Designing a minibinder against a CdiI immunity protein

The target, a CdiI immunity protein domain-containing protein from Polyangiaceae (possibly one domain of it): MVKTQLAAIRRLCADLGLPEGGPYTQDWAYELPEEFRSEAHFYRYVDAYQNAAYGDLERQVLVELTLDVVNDLMQRDGGTGEAAWSTLATVIRRHPGLHRDQVEYWASFDADLEDAFTLTPLVRELWNELYGA

The starting binder, a helical design of 92 residues: SDDSPEAVIALLRLLRELARAVEGESEEVVEELKAIIQRAMELRNRVQKSGGEEARKEFFEEVAEQLEELQKDVKSQSVRDKILRIINAARR

Modelled complex:
């Protein structure tokens, strides 16, 4: 069966009870309503990542979602955000090659830190750990 | 410039961060930013639908222009600085 990122999103939405976004997958994580961006939901998504039935595409989508949610949590509550980030970094370390593109995106190396995301300083540290020489 | 679909979503994420930063401003500033974000999402939908370079340029130009108008009503220097950085990102 040929699998797509859209199919992975639809599967995760069905399994986790999340709303599907529009027809374009790049917006799905951004458009996820506030009620699904809580600390409790973040840990639900981390638990879902461990599901042996999920493949690379589901795991990539889950990391995209959890990066966006942790960035939001950091803005709301730094302590909650830092704990969530520590957990997410551990998840990413399990499959660094799989998540390289998402880590690079949030590291935002083409921007100065003051122009980048709240999460960017921590993501740059992880990038250097995983992909640096 | 970097007007790819990834750049569009990145700017929207920066606008969401700005929404948190303006919480200490007047209700008028908060409501103006909400309207800017709503309009930005409408323009993003056109970018997604058309995929054309013109729609992407319109997105970045209009967001930058609306943020310039918002900045006139903002009192906090740190918020004004954040707005300026987002404007510069949109025009890069």

The target site includes aromatic residues (Y24, Y30, Y105, W106, F117), acidic ones (D27, E31, D68, D72, E114, D115) and a helical stretch carrying N71, Q75 and R76. All structures and outcomes here come from computation, with nothing measured in an assay. Each variant mutates the running best, initially the starting binder, and is compared with it.

1. What does E17->D do in binder helix 1? It is predicted to weaken binding greatly. E17 hydrogen-bonds to target N71 and T118 and rests against Q75, whereas the variant has no reliable placement on the target. Aspartate keeps the charge but is one carbon shorter, so reach probably matters.

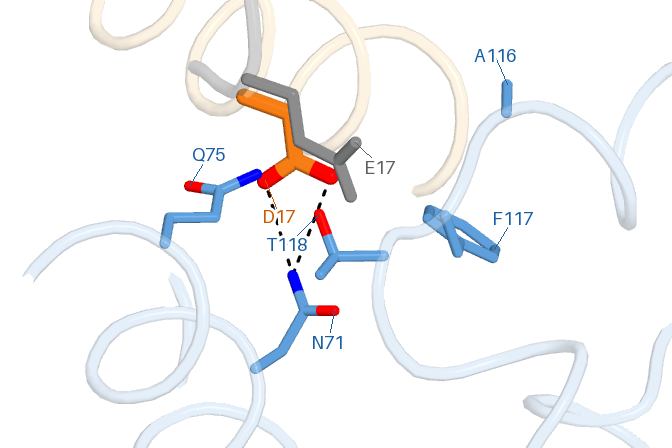
E17->D near target N71, Q75 and T118, with the old side chain gray, the new one orange and the target blue. In every panel, a dashed line is a polar contact in that particular model; only those that persist from model to model count as bonds in the text.

2. How does R44->M in helix 2 fare with F59->L in helix 3? The pair comes out far behind in the prediction, with no dependable binding position. Methionine cannot make R44's salt bridges to target D27 and E31. Binder F59 has no steady target contact but might support the fold, so neither mutation can be singled out.

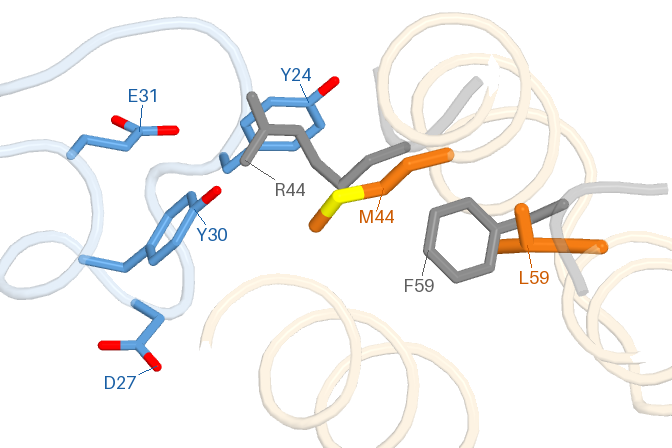
R44->M and F59->L, with target D27, Y30 and E31.

3. What follows from L14->M in helix 1? The calculation strongly disfavors it. L14 lies against target F117, and with methionine the binder's placement becomes uncertain. Both side chains are hydrophobic, so leucine's branched shape may be what suits this ring.

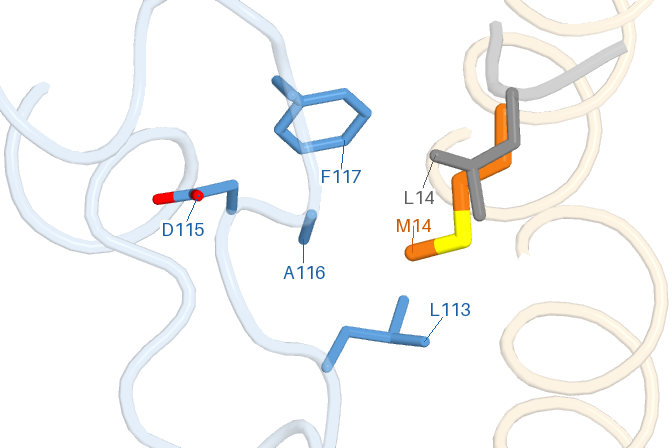
L14->M near target D115, A116 and F117.

4. What is the effect of R20->K in helix 1? It is expected to reduce affinity. R20 leans on target R76 despite their like charges, while lysine touches Q75 instead. Lysine keeps the positive charge but lacks arginine's flat end, which may make the better contact.

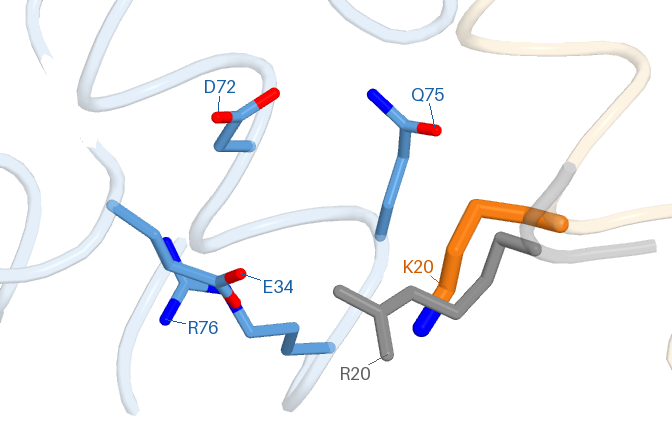
R20->K among target D72, Q75 and R76.

5. What happens when R44->M and Q48->M are combined in helix 2? Predicted binding weakens sharply, and no clear arrangement emerges. R44 pairs with target D27 and E31, while Q48 hydrogen-bonds to D27 and touches Y24. Methionines probably serve this acidic patch poorly, though their separate effects are unknown.

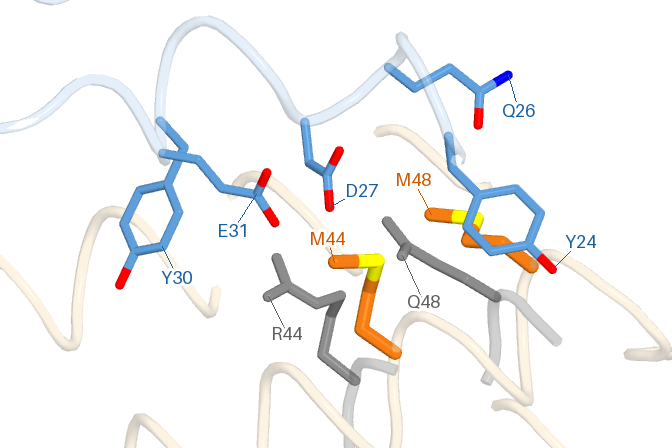
R44->M and Q48->M near target Y24, D27 and E31.

6. How does the design respond to R13->E in helix 1? It falls far behind in the prediction and cannot be placed reliably. R13 lies against target Y30, W106 and F117, hydrogen-bonds to Y105 and forms a salt bridge with D68. Glutamate would probably repel D68 and cover less of the rings.

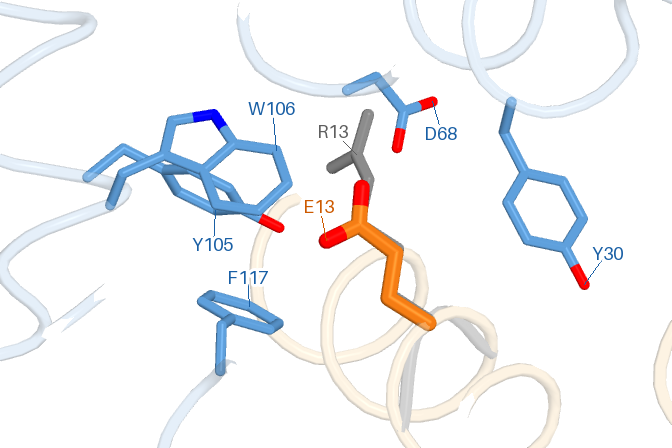
R13->E, laid onto the earlier design's pose, with target Y30, D68, Y105, W106 and F117.

7. What does A10->P do in helix 1? A large drop in affinity is expected. A10 touches target F117, but the proline variant has no well-defined position. Proline lacks the backbone NH that a helix uses for hydrogen bonding, so it may distort this contact surface.

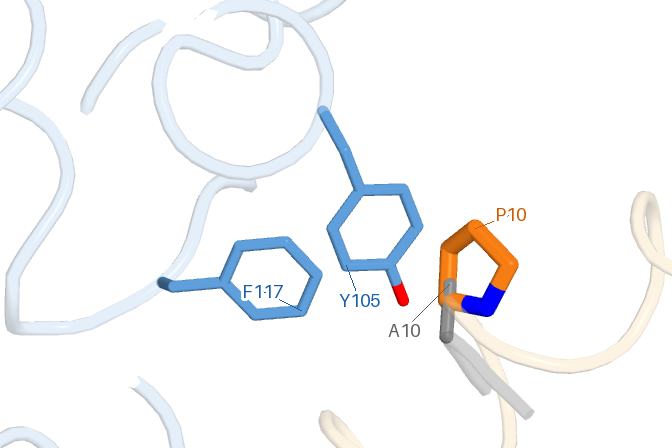
A10->P near target Y105 and F117.

8. How does R16->H fare in helix 1? It is heavily disfavored by the calculation, and the docking becomes uncertain. Although close to positively charged target R37, R16 forms a salt bridge with D68, lies against Y30 and hydrogen-bonds to its backbone. Histidine, shorter and mostly neutral, probably cannot do the same.

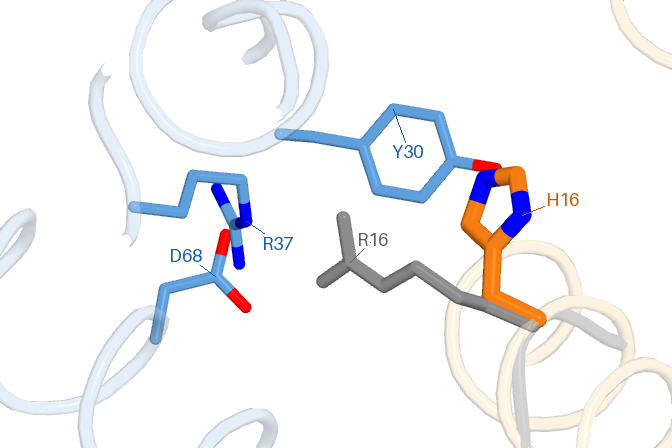
R16->H, laid onto the earlier design's pose, with target Y30, R37 and D68.

9. What comes of L14->Q with R16->Q in helix 1? Together they are predicted to weaken binding severely, leaving no trustworthy complex. One glutamine replaces a hydrophobic contact with target F117, and the other removes the charge that pairs with D68. Either loss could be responsible.

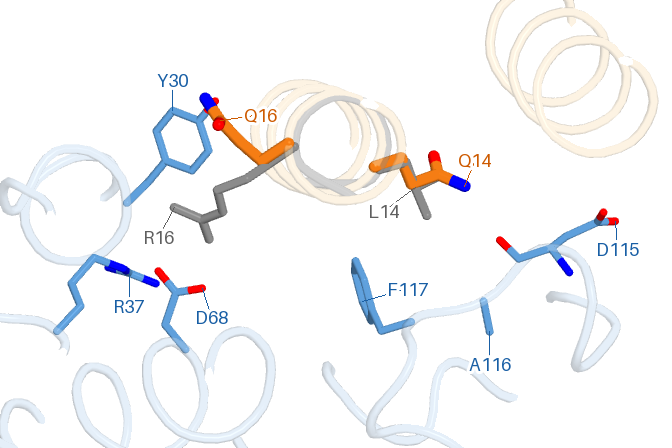
L14->Q and R16->Q, laid onto the earlier design's pose, with target Y30, D68 and F117.

10. What is the effect of R20->F in helix 1? It is expected to enhance affinity, and this variant becomes the running best. Where arginine meets target R76, phenylalanine spreads across D72, Q75 and R76. Considering lysine too, the position seems to suit a broad, flat side chain without a charge that repels R76.

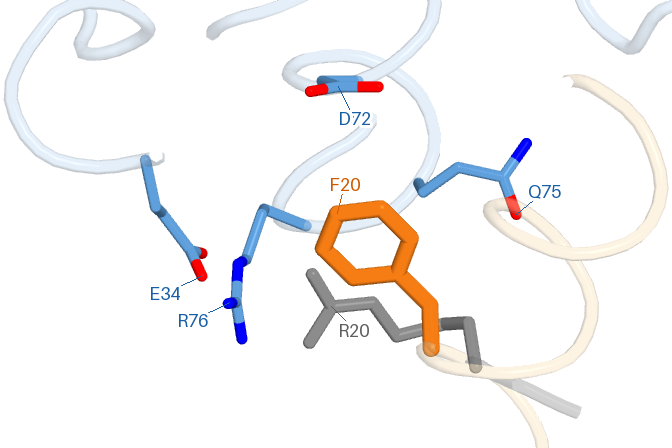
R20->F with target D72, Q75 and R76.

11. How does A10->R in helix 1 fare with A89->I in helix 4? The pair comes out ahead in the prediction, and both join F20 in the running best. R10 retains alanine's contact with target F117 and adds hydrogen bonds to S108 and the D115 backbone. I89 reaches D115, where alanine has no steady contact. Longer side chains plausibly extend the interface, but the credit cannot be divided.

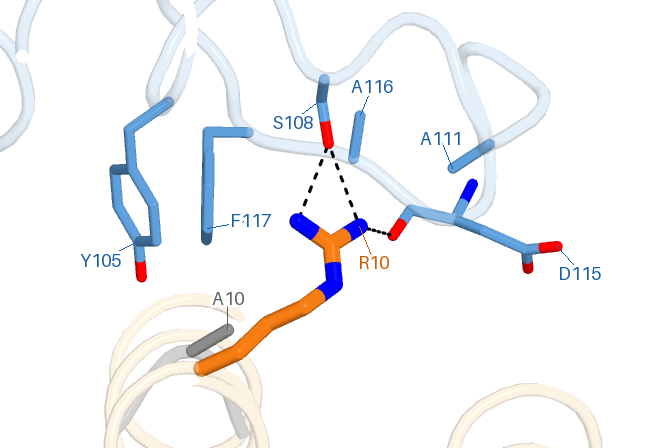
A10->R near target S108, D115 and F117.

12. What follows from L14->E with E17->L in helix 1? The calculation strongly disfavors them and finds no reliable placement. Glutamate would put a charge against target F117, while leucine cannot make E17's hydrogen bonds to N71 and T118. Both look like chemical mismatches, though their effects are not separated.

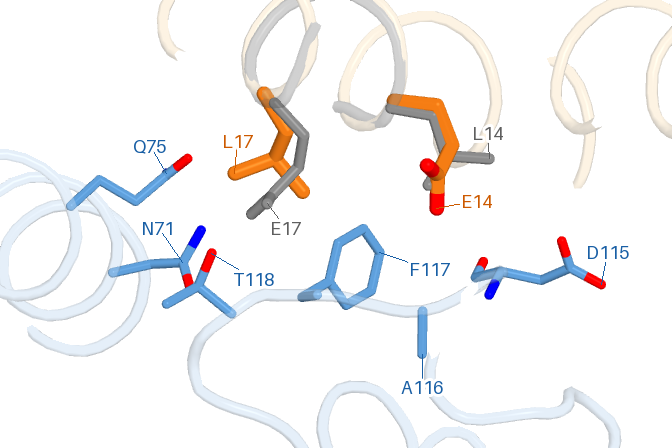
L14->E and E17->L, laid onto the earlier design's pose, with target N71, F117 and T118.

13. What do I37->T in helix 2 and R85->T in helix 4 do? They are expected to reduce affinity substantially. R85 forms salt bridges with target E114 and D115, whereas threonine only touches D115. Binder position 37 grazes target Y30 either way, but binder I9 loses its contact with that ring. Lost charge pairing is a plausible cause, and altered packing may contribute.

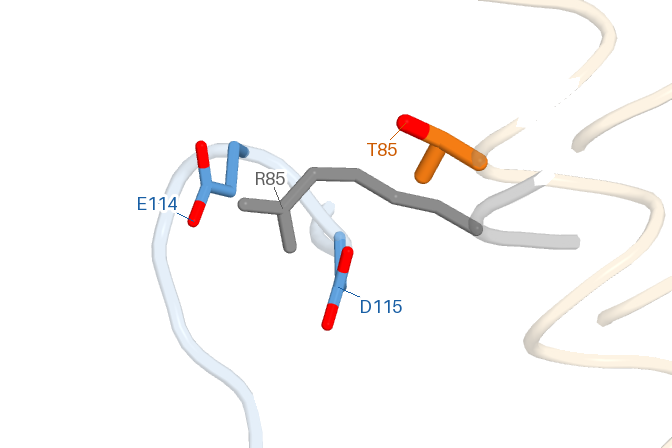
R85->T near target E114 and D115.

14. How do F20->R in helix 1 and I89->A in helix 4 compare with the running best? They come out far behind in the prediction. R20 now forms salt bridges with target E34 and D72 and still touches Q75 and R76, but it brings positive charge back beside R76. A89 loses the D115 contact. The new salt bridges apparently fail to offset these combined changes.

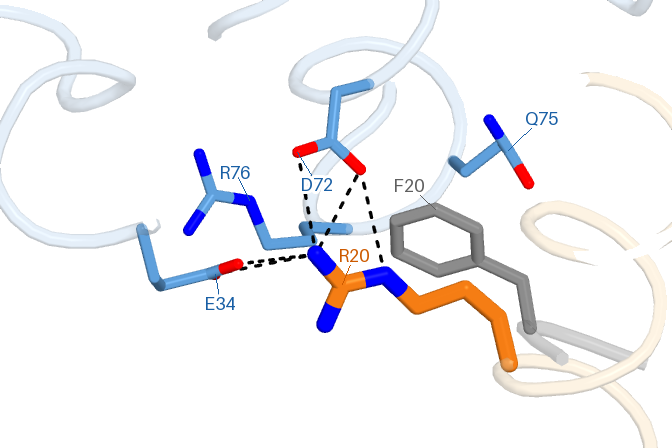
F20->R among target E34, D72, Q75 and R76.

15. What happens with Q48->Y in helix 2? It is predicted to strengthen binding and is carried into the running best. Tyrosine keeps glutamine's contact with target Y24 and hydrogen bond to D27, and also lies against Q26 and D27. Elsewhere, binder E17 gains packing against target T118. The ring probably helps by covering more of the loop while retaining a polar tip.

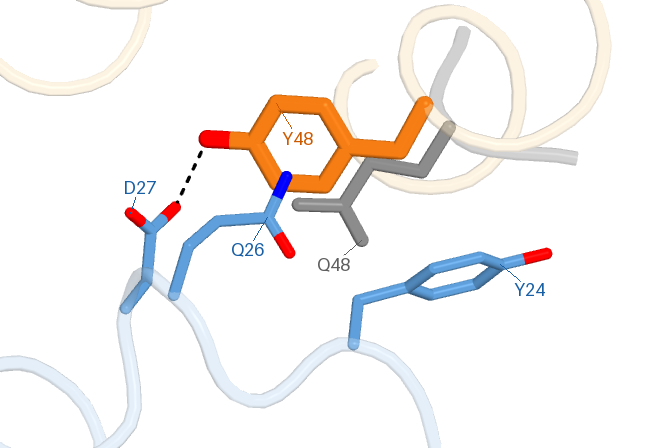
Q48->Y with target Y24, Q26 and D27.

16. What comes of E6->F in helix 1 with A35->G in helix 2? Predicted affinity is essentially unchanged, so neither is kept. E6 only brushes target Y105, and F6 has no steady contact, nor does either residue at binder position 35. Binder R16 gains contacts with target R37 and D72 but loses its hydrogen bond to the Y30 backbone. Both mutations probably lie too far from the interface to matter much.

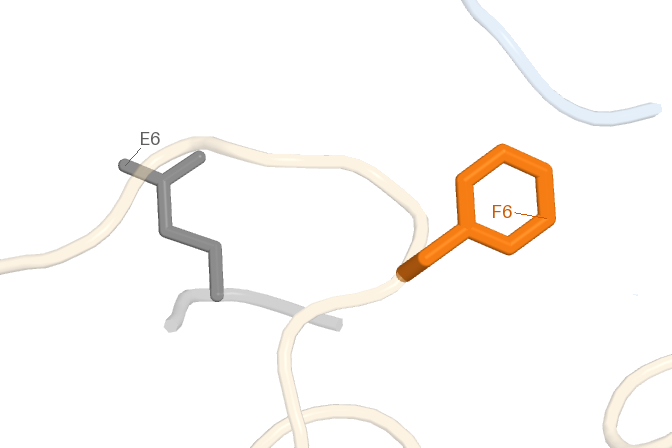
E6->F, with the old binder laid onto the new pose and no target residue close enough to draw.

The overall best is variant 15, which carries A10->R, R20->F, Q48->Y and A89->I. Its interface is confidently modelled, and it is predicted to bind far more strongly than the starting binder.

Its sequence: SDDSPEAVIRLLRLLRELAFAVEGESEEVVEELKAIIQRAMELRNRVYKSGGEEARKEFFEEVAEQLEELQKDVKSQSVRDKILRIINIARR

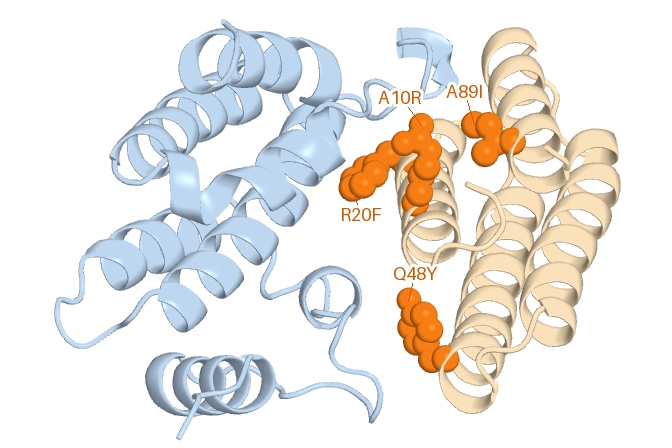
The final complex, with the target pale blue, the binder pale orange and side chains that differ from the start as orange spheres.

What does this target want from a binder? The predictions favor a first helix with long, positive side chains at R13 and R16, lying against target Y30 and reaching D68 and D72. They favor branched, hydrophobic L14 against target F117, the full reach of E17 toward N71 and T118, and a flat, neutral ring at binder position 20 across target D72, Q75 and R76.

Around this core, they favor Y48, a hydrogen-bonding aromatic, against the target's Y24 to D27 loop, and R10 with I89 near target D115. They also support keeping R44 facing target D27 and E31, and R85 facing E114, although these are only ever mutated alongside another position.

The predictions argue against proline at binder position 10, charge reversal at 13, lysine at 20, and shorter side chains at 16 or 17. Even the conservative L14->M is strongly disfavored, so shape appears to matter here as well as charge and polarity.